A histidine on one helix of the target, the S subunit of a type I restriction enzyme from Mycoplasmatota, lies where two loops of the starting nanobody meet. Around it are aliphatic side chains, lysines and several acidic residues. All structures and binding effects described here are predicted by computation; none was measured in a laboratory.

Target sequence: MKKVKLKDVLTEIIDFSSKAKYSGRSNITSERYIPTLSALSVHNNFIDYSKCYYVTLNEYKEMTSNRIPKIGDILLTKEAPVGRVAMLDKDNIAIGRRLWLLTGKENILDNNYLLYFLQWNKTQKLLKSISGGSTVKSVNINSFKNIEVNIHSYEEQIKIGHILSLIDKKINLNNKINDNLVY

Starting nanobody: QVQLVETGGGLVQAGGSLRLSCAASGSTLSKYVMGWFRQAPGKEREFVATIIWSTGFTYYADSVKGRFTISRDNGKNMVYLQMHSLKPEDTAIYYCAAGHRYFLFRLERYQYWGQGTQVTVSS

The predicted pose of the binder on its target:
Amino acid sequence: MKKVKLKDVLTEIIDFSSKAKYSGRSNITSERYIPTLSALSVHNNFIDYSKCYYVTLNEYKEMTSNRIPKIGDILLTKEAPVGRVAMLDKDNIAIGRRLWLLTGKENILDNNYLLYFLQWNKTQKLLKSISGGSTVKSVNINSFKNIEVNIHSYEEQIKIGHILSLIDKKINLNNKINDNLVY
Amino acid sequence: QVQLVETGGGLVQAGGSLRLSCAASGSTLSKYVMGWFRQAPGKEREFVATIIWSTGFTYYADSVKGRFTISRDNGKNMVYLQMHSLKPEDTAIYYCAAGHRYFLFRLERYQYWGQGTQVTVSS
Repeated sequence: MKKVKLKDVLTEIIDFSSKAKYSGRSNITSERYIPTLSALSVHNNFIDYSKCYYVTLNEYKEMTSNRIPKIGDILLTKEAPVGRVAMLDKDNIAIGRRLWLLTGKENILDNNYLLYFLQWNKTQKLLKSISGGSTVKSVNINSFKNIEVNIHSYEEQIKIGHILSLIDKKINLNNKINDNLVY
Repeated sequence: QVQLVETGGGLVQAGGSLRLSCAASGSTLSKYVMGWFRQAPGKEREFVATIIWSTGFTYYADSVKGRFTISRDNGKNMVYLQMHSLKPEDTAIYYCAAGHRYFLFRLERYQYWGQGTQVTVSS
């Protein structure tokens, strides 16, 4: 197990804010039909597509001209609130304001391992401690890049991420059963 | 892009054994989970077993746990389903599938499917 900085094991940390257009519009139309995620869309371990806004195909192409979000990419709310993290589970999705898109370097940092690392209480406390601003706290990008992560071999990371995902699946199933018993 | 071809299906008596094979070609499999699914007549396709290619980690449906074993051969790009103690309710078309290892349990995330192979268990 090796302690490294996130900047050394992430391929990308992308903020789409400079290209994010039409934020706050939520209605789908025949021309605006491509979902665009905001911080409201991102919850721990899931994306709520009912909280997205919509853009046109041309707007999508402009917003994603430098990087197309893909299945497996990690989304982190850098503000409002800080620290929600989920994995992108659909193609053809644009990314709006207040989010970072993260991806681990191939064969070095597994994105499932990254997802659970960012969800750990110690990491969450650290994210909040490196956040600043008077009105809306935002994660400082340079401090984020210097966060240390203990990484196993790539194969071990995949196993750890898989075990944790099985635990999450079991918890979600139990919650559905309990909800059904109330009805 | 991955191409999958199943073999090894057939007719077997209850209590018997069969081994299904799935030949994979086209792409490096290290990013994938490989799975076996089955579909009985008039029923929805259901999960049987999965294996994460890179680690060998496996998961089984409760209905087959202890009777079926999924395995792979890295050198041959093969996935196997060894079936023991077969029951008439195991009768189905068995499909080999490949999907992204992040979404092990989501049938709709399996992008590549074989043609299927028939397994028939007579009483």

Numbering is sequential along each chain, rather than by an antibody scheme. The nanobody's CDR2 lies along the target helix carrying that histidine, H162, while CDR3 reaches from this helix to a patch around target I71, M87 and D89. Mutations are always in the nanobody, and each mutant is compared with the parent sequence, the best design up to that point.

## Mutant 1

With S54->Y in CDR2 and F105->D in CDR3, the nanobody is predicted to bind worse. In the parent sequence, S54 only grazes target E155 and I158, while F105 rests against L166 and K169. The mutant has no reliable pose, but aspartate is plausibly a poor substitute for a ring covering a leucine.

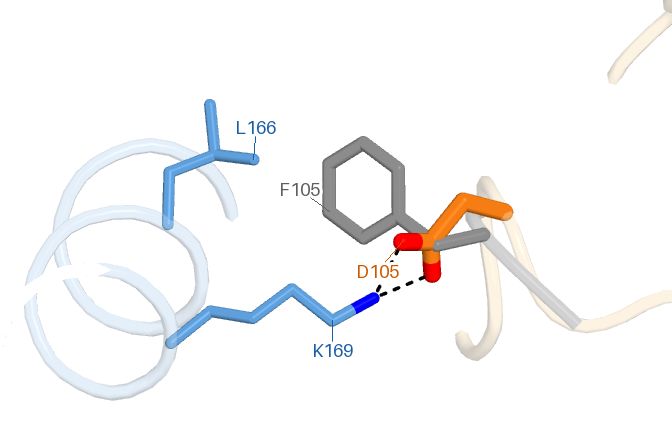
F105->D near target L166 and K169, with the old side chain gray, the new one orange and target residues blue. Here and below, any dashes link polar atoms that lie close in one sampled model; the text goes by what most predictions agree on, which may be fewer bonds.

## Mutant 2

F57->N with F105->K is predicted to bind far worse. Both phenylalanines cover the target helix, F57 of CDR2 touching H162, I163 and L166. No dependable pose remains, perhaps because two polar side chains leave this hydrophobic surface uncovered.

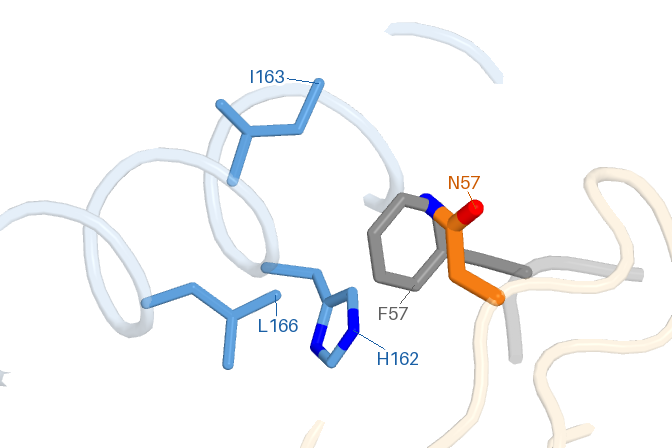
F57->N beside target H162, I163 and L166.

## Mutant 3

Combining S54->N and Y102->N gives much worse predicted binding. Y102 of CDR3 nestles among target G72, M87, N111 and N112, hydrogen bonding to D110 and the N111 backbone. Asparagine is probably too short to fill that space, although the mutant cannot be placed with confidence.

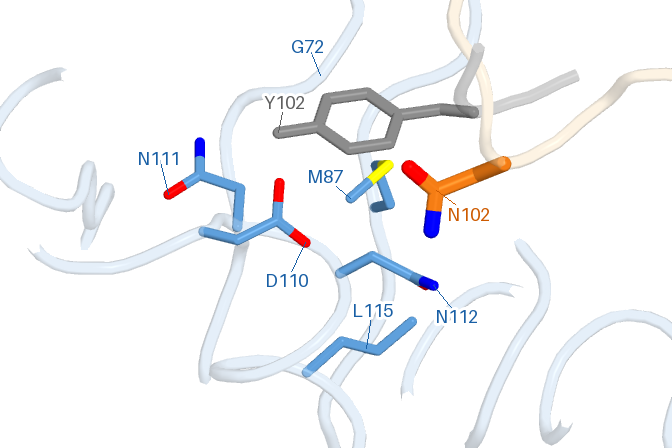
Y102->N among target G72, M87, D110, N111 and N112.

## Mutant 4

The CDR3 pair F103->Y and F105->Q is predicted to bind worse. F103 originally lies against target I71, M87 and D89. Both mutations add polarity at largely nonpolar contacts, which may be why no reliable pose emerges.

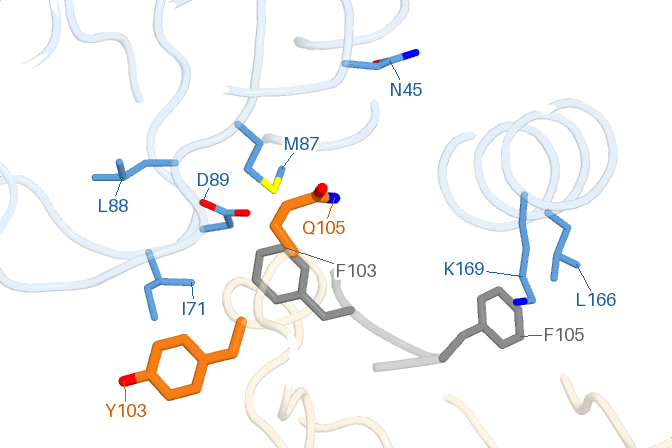
F103->Y and F105->Q laid onto the parent pose, with target I71, M87, D89, L166 and K169.

## Mutant 5

K31->R in CDR1 with R101->Q in CDR3 is predicted to bind about as well as the parent sequence, which is retained. Glutamine gives up R101's salt bridge to target D110, hydrogen bond to Y154 and contact with I158. R31 brushes I71, where lysine had no steady partner. The pose shifts, moving nanobody F57 from target H162 toward E155 and I158 and giving nanobody Y102 a backbone hydrogen bond to N112, which may offset the losses.

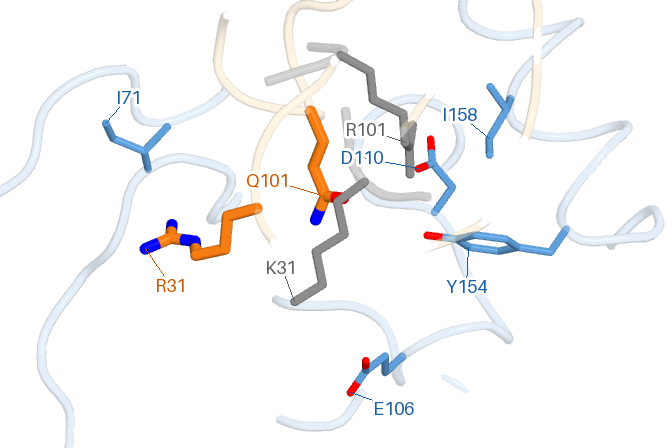
R101->Q and K31->R with target I71, D110, Y154 and I158.

## Mutant 6

Two CDR2 mutations, I52->K and Y59->L, yield a nanobody predicted to bind far worse. I52 had rested on target H162, and Y59 on L166. The new pose is uncertain; a charge against the histidine and a smaller cover for the leucine could both contribute.

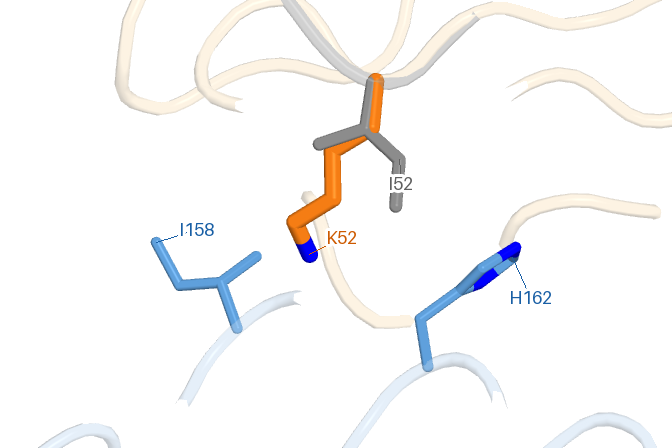
I52->K laid onto the parent pose, near target I158 and H162.

## Mutant 7

F57->R with L104->V is predicted to bind far worse. Both original side chains touch target H162, and the mutant has no trustworthy pose. As with asparagine earlier, arginine at 57 may suit the hydrophobic stretch around target I163 poorly.

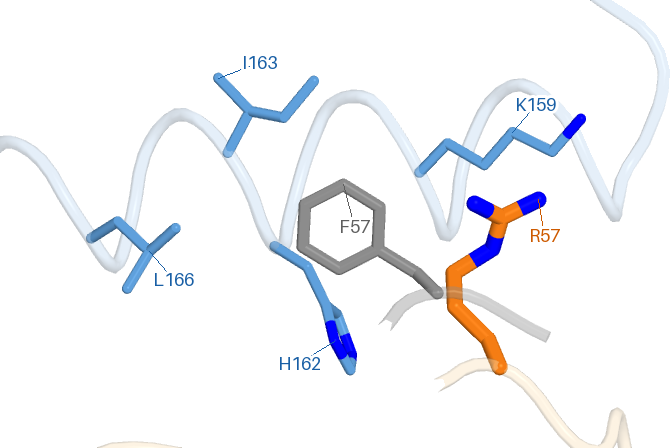
F57->R beside target K159, H162, I163 and L166.

## Mutant 8

S54->I with R109->L in CDR3 is predicted to bind far better and becomes the parent sequence. Isoleucine settles against target I158, which serine only skimmed. Leucine gives up R109's salt bridge and backbone hydrogen bond to D89 and only lightly meets I71 and D89. Nanobody R106 already pairs with that aspartate, so a second arginine may be unnecessary, but the contributions of the two mutations cannot be separated.

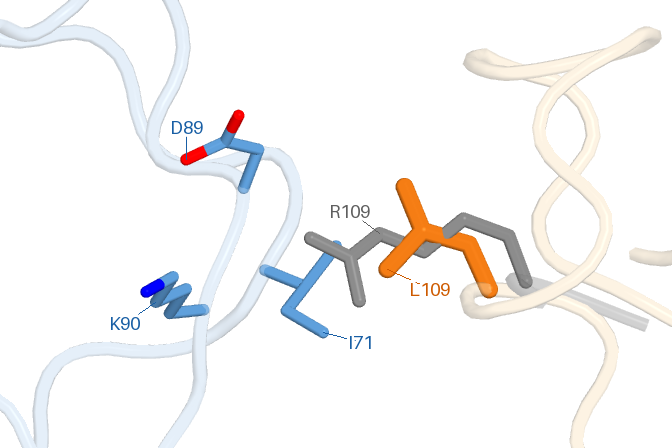
R109->L near target I71, D89 and K90.

## Mutant 9

Predicted binding is far worse for R101->F with F105->Y, and no reliable pose is found. Phenylalanine cannot reproduce arginine's polar bonds to target D110 and Y154, but glutamine lost these without a net penalty. A rigid ring at 101, or the added hydroxyl near target L166, is therefore a likelier cause.

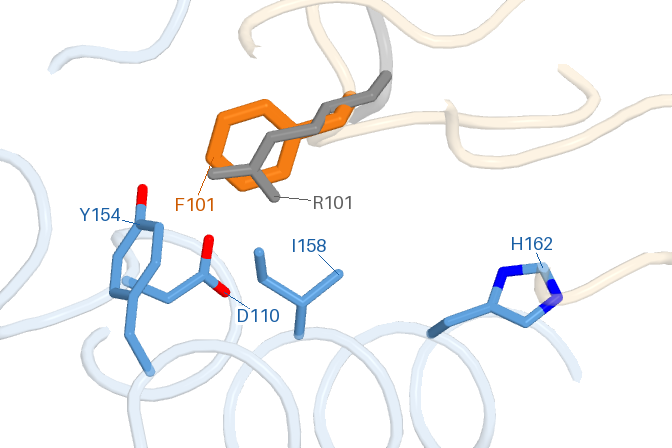
R101->F with target D110, Y154, I158 and H162.

## Mutant 10

T55->Y in CDR2 with F103->I is predicted to bind far worse. Position 55 trades target K159 for E155 while keeping I158, and the pose shifts. I103 only grazes I71, losing the ring's contacts with M87 and D89. Nanobody F105 gains a contact with H162, apparently too little to compensate.

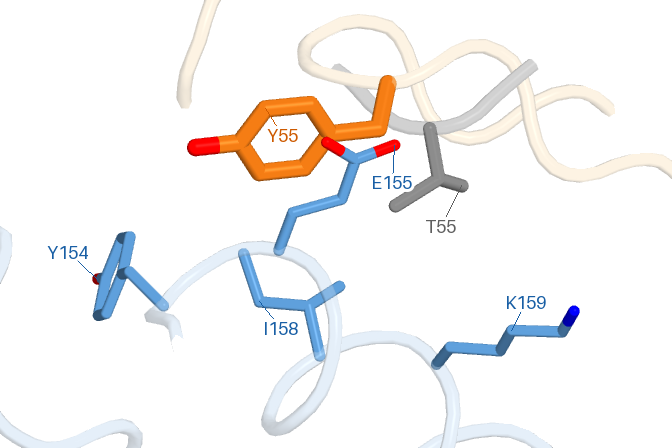
T55->Y with target E155, I158 and K159.

## Mutant 11

The conservative CDR3 pair Y102->F and R106->K is predicted to bind worse. F102 keeps the ring's contacts with target G72, M87, N111 and N112 but loses the hydrogen bond to D110. K106 still forms a salt bridge with D89. The missing hydroxyl is the more visible loss, though lysine may also pair less well than arginine.

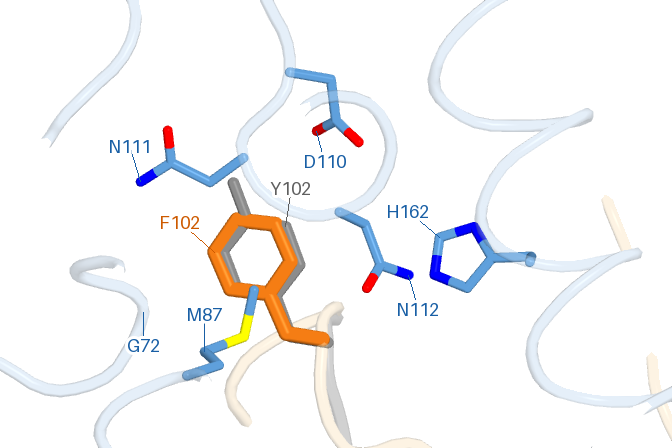
Y102->F among target G72, M87, D110, N111 and N112.

## Mutant 12

With I54->L and F103->Y, the mutant is predicted to bind worse. Leucine leaves target I158 for Y154 and E155. Y103 keeps the phenylalanine's contacts and adds hydrogen bonds to the M87 and L88 backbone. Those bonds may not repay the cost of stripping water from the hydroxyl, or leucine may fit less well.

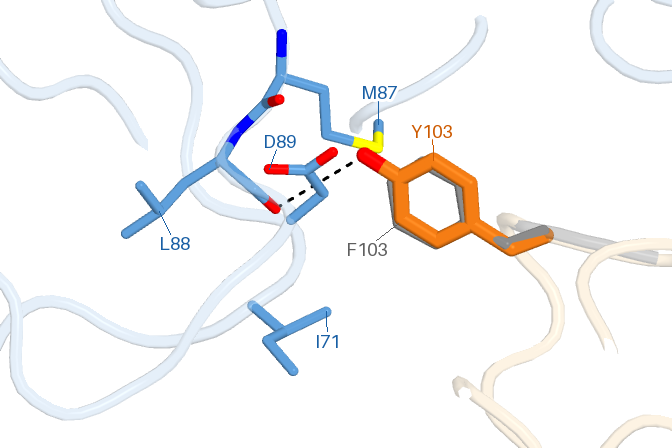
F103->Y with target I71, M87, L88 and D89.

## Mutant 13

T55->V with Q111->R in CDR3 is predicted to bind better, and both mutations are carried forward. Valine replaces threonine's hydroxyl with a methyl group, keeping target I158 and K159 and adding E155. Nanobody R111 forms a salt bridge with target D91, where glutamine had no steady partner, and nanobody Y59 gains a hydrogen bond to H162. Either mutation could account for the gain.

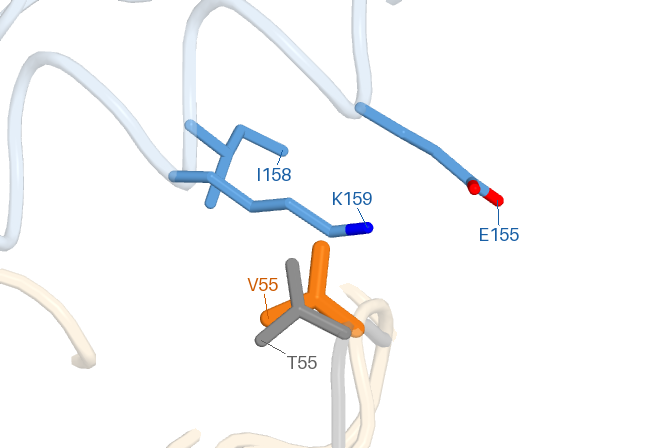
T55->V against target E155, I158 and K159.

## Mutant 14

Y102->R with L109->I leaves predicted binding about the same, so the parent sequence stays. Arginine loses the tyrosine's hydrogen bonds to target D110 and N111 but makes others to N112, Y116 and S165, while lying along M87 and L115. Its length may allow an exchange that asparagine could not manage. I109 sits more firmly on target I71; elsewhere, nanobody H100 gains M87 and R101 loses its bond to Y154.

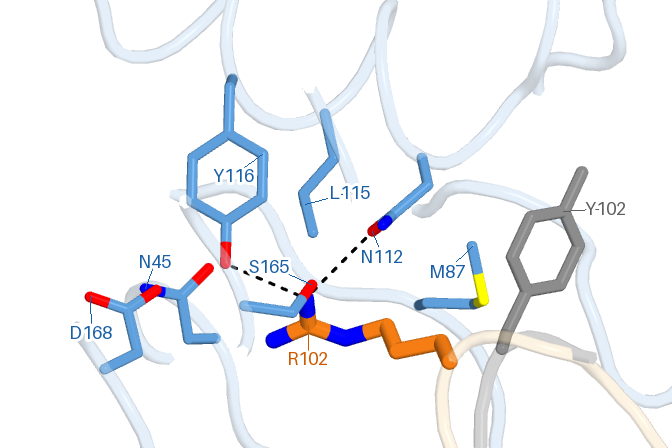
R102 from Y102->R, with target M87, N112, L115, Y116 and S165.

## Mutant 15

The nanobody carrying R101->M and L104->P is predicted to bind better and becomes the parent sequence. Both positions lose contact: M101 only brushes target D110 and I158, and P104 skims H162. Elsewhere, nanobody K31 gains a salt bridge with target E106, and H100 hydrogen bonds to the I71 backbone. Proline may steady CDR3 in a favorable shape, but the contacts at the mutated positions do not explain the improvement.

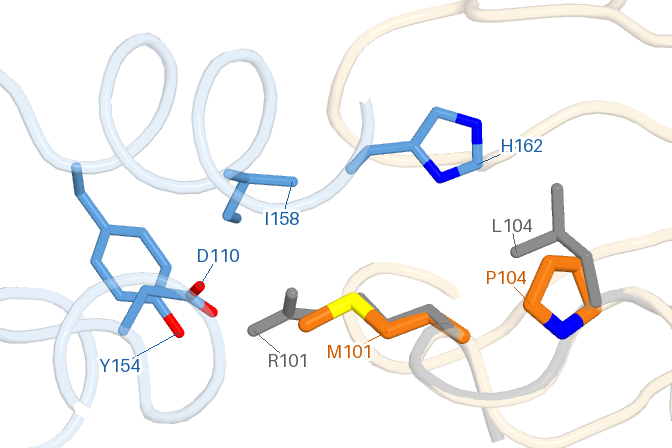
R101->M and L104->P with target D110, Y154, I158 and H162.

## Mutant 16

F57->A with L109->F is predicted to bind worse. Alanine keeps target H162 but no longer reaches K159 or I163. F109 makes fuller contact with I71 and D89, while nanobody K31 loses some contact with E106. The smaller cover on the helix probably outweighs any gain at 109.

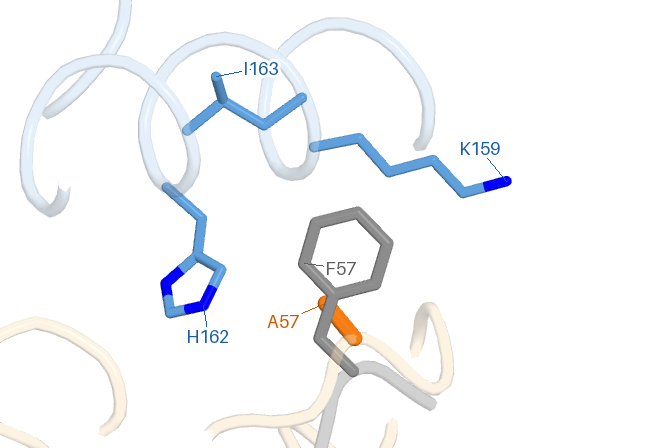
F57->A beside target K159, H162 and I163.

## Mutant 17

K31->R together with the reversion I54->S produces no clear change in predicted binding, and neither is kept. R31 loses the salt bridge to target E106, and serine gives up isoleucine's close fit against Y154, E155 and I158. The backbone of nanobody M101 gains a hydrogen bond to H162. The contacts leave this tolerance largely unexplained, and it cautions against crediting I54 alone for the gain in mutant 8.

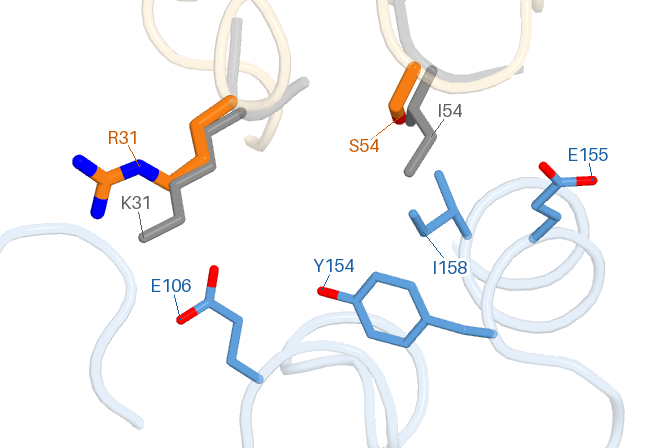
I54->S and K31->R with target E106, Y154, E155 and I158.

## Mutant 18

V55->D with L109->Y is predicted to bind far worse. Aspartate keeps target K159 but loses I158 and E155, whose negative charge may repel it. Y109 contacts I71 and hydrogen bonds to the D89 backbone, yet nanobody R106 loses its salt bridge to D89, possibly crowded out by the ring. Nanobody F57 also loses K159.

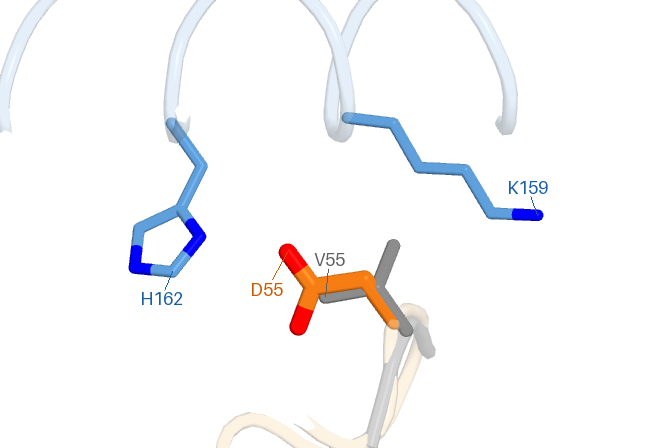
V55->D near target K159 and H162, with the old nanobody laid onto the new pose.

## What the predictions favor

The best design is mutant 15, which carries S54->I, T55->V, R101->M, L104->P, R109->L and Q111->R. It is predicted to bind far better than the starting nanobody, with a confidently modelled interface.

Final nanobody: QVQLVETGGGLVQAGGSLRLSCAASGSTLSKYVMGWFRQAPGKEREFVATIIWIVGFTYYADSVKGRFTISRDNGKNMVYLQMHSLKPEDTAIYYCAAGHMYFPFRLELYRYWGQGTQVTVSS

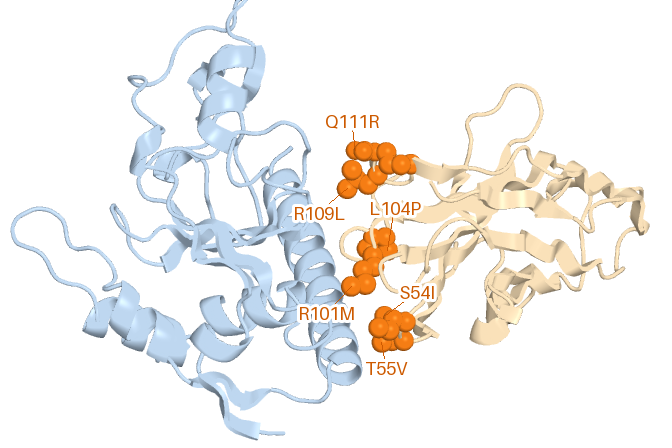
The final complex, with the target pale blue, the nanobody pale orange and side chains that differ from the start as orange spheres.

Because mutations came in pairs, preferences at single positions are inferences. Along the target helix from Y154 to L166, the predictions favor hydrophobic cover: isoleucine at nanobody 52, compact branched side chains at 54 and 55, and phenylalanine at 57 and 105. Every mutant that replaces either phenylalanine fares worse, whereas 54 can tolerate serine.

Around target I71, M87 and N111, they favor phenylalanine at nanobody 103 and a large side chain able to hydrogen bond at 102, where tyrosine is kept and arginine is tolerated. Nanobody R106, R111 and K31 supply positive charges for target D89, D91 and E106, although the last pairing appears dispensable. Arginine is not needed at 101 or 109, which accept methionine and leucine, and 104 accepts proline.

The predictions argue against polar or charged replacements at 52, 57 and 105, aspartate or tyrosine at 55, tyrosine or isoleucine at 103, and aromatic rings at 101 and 109.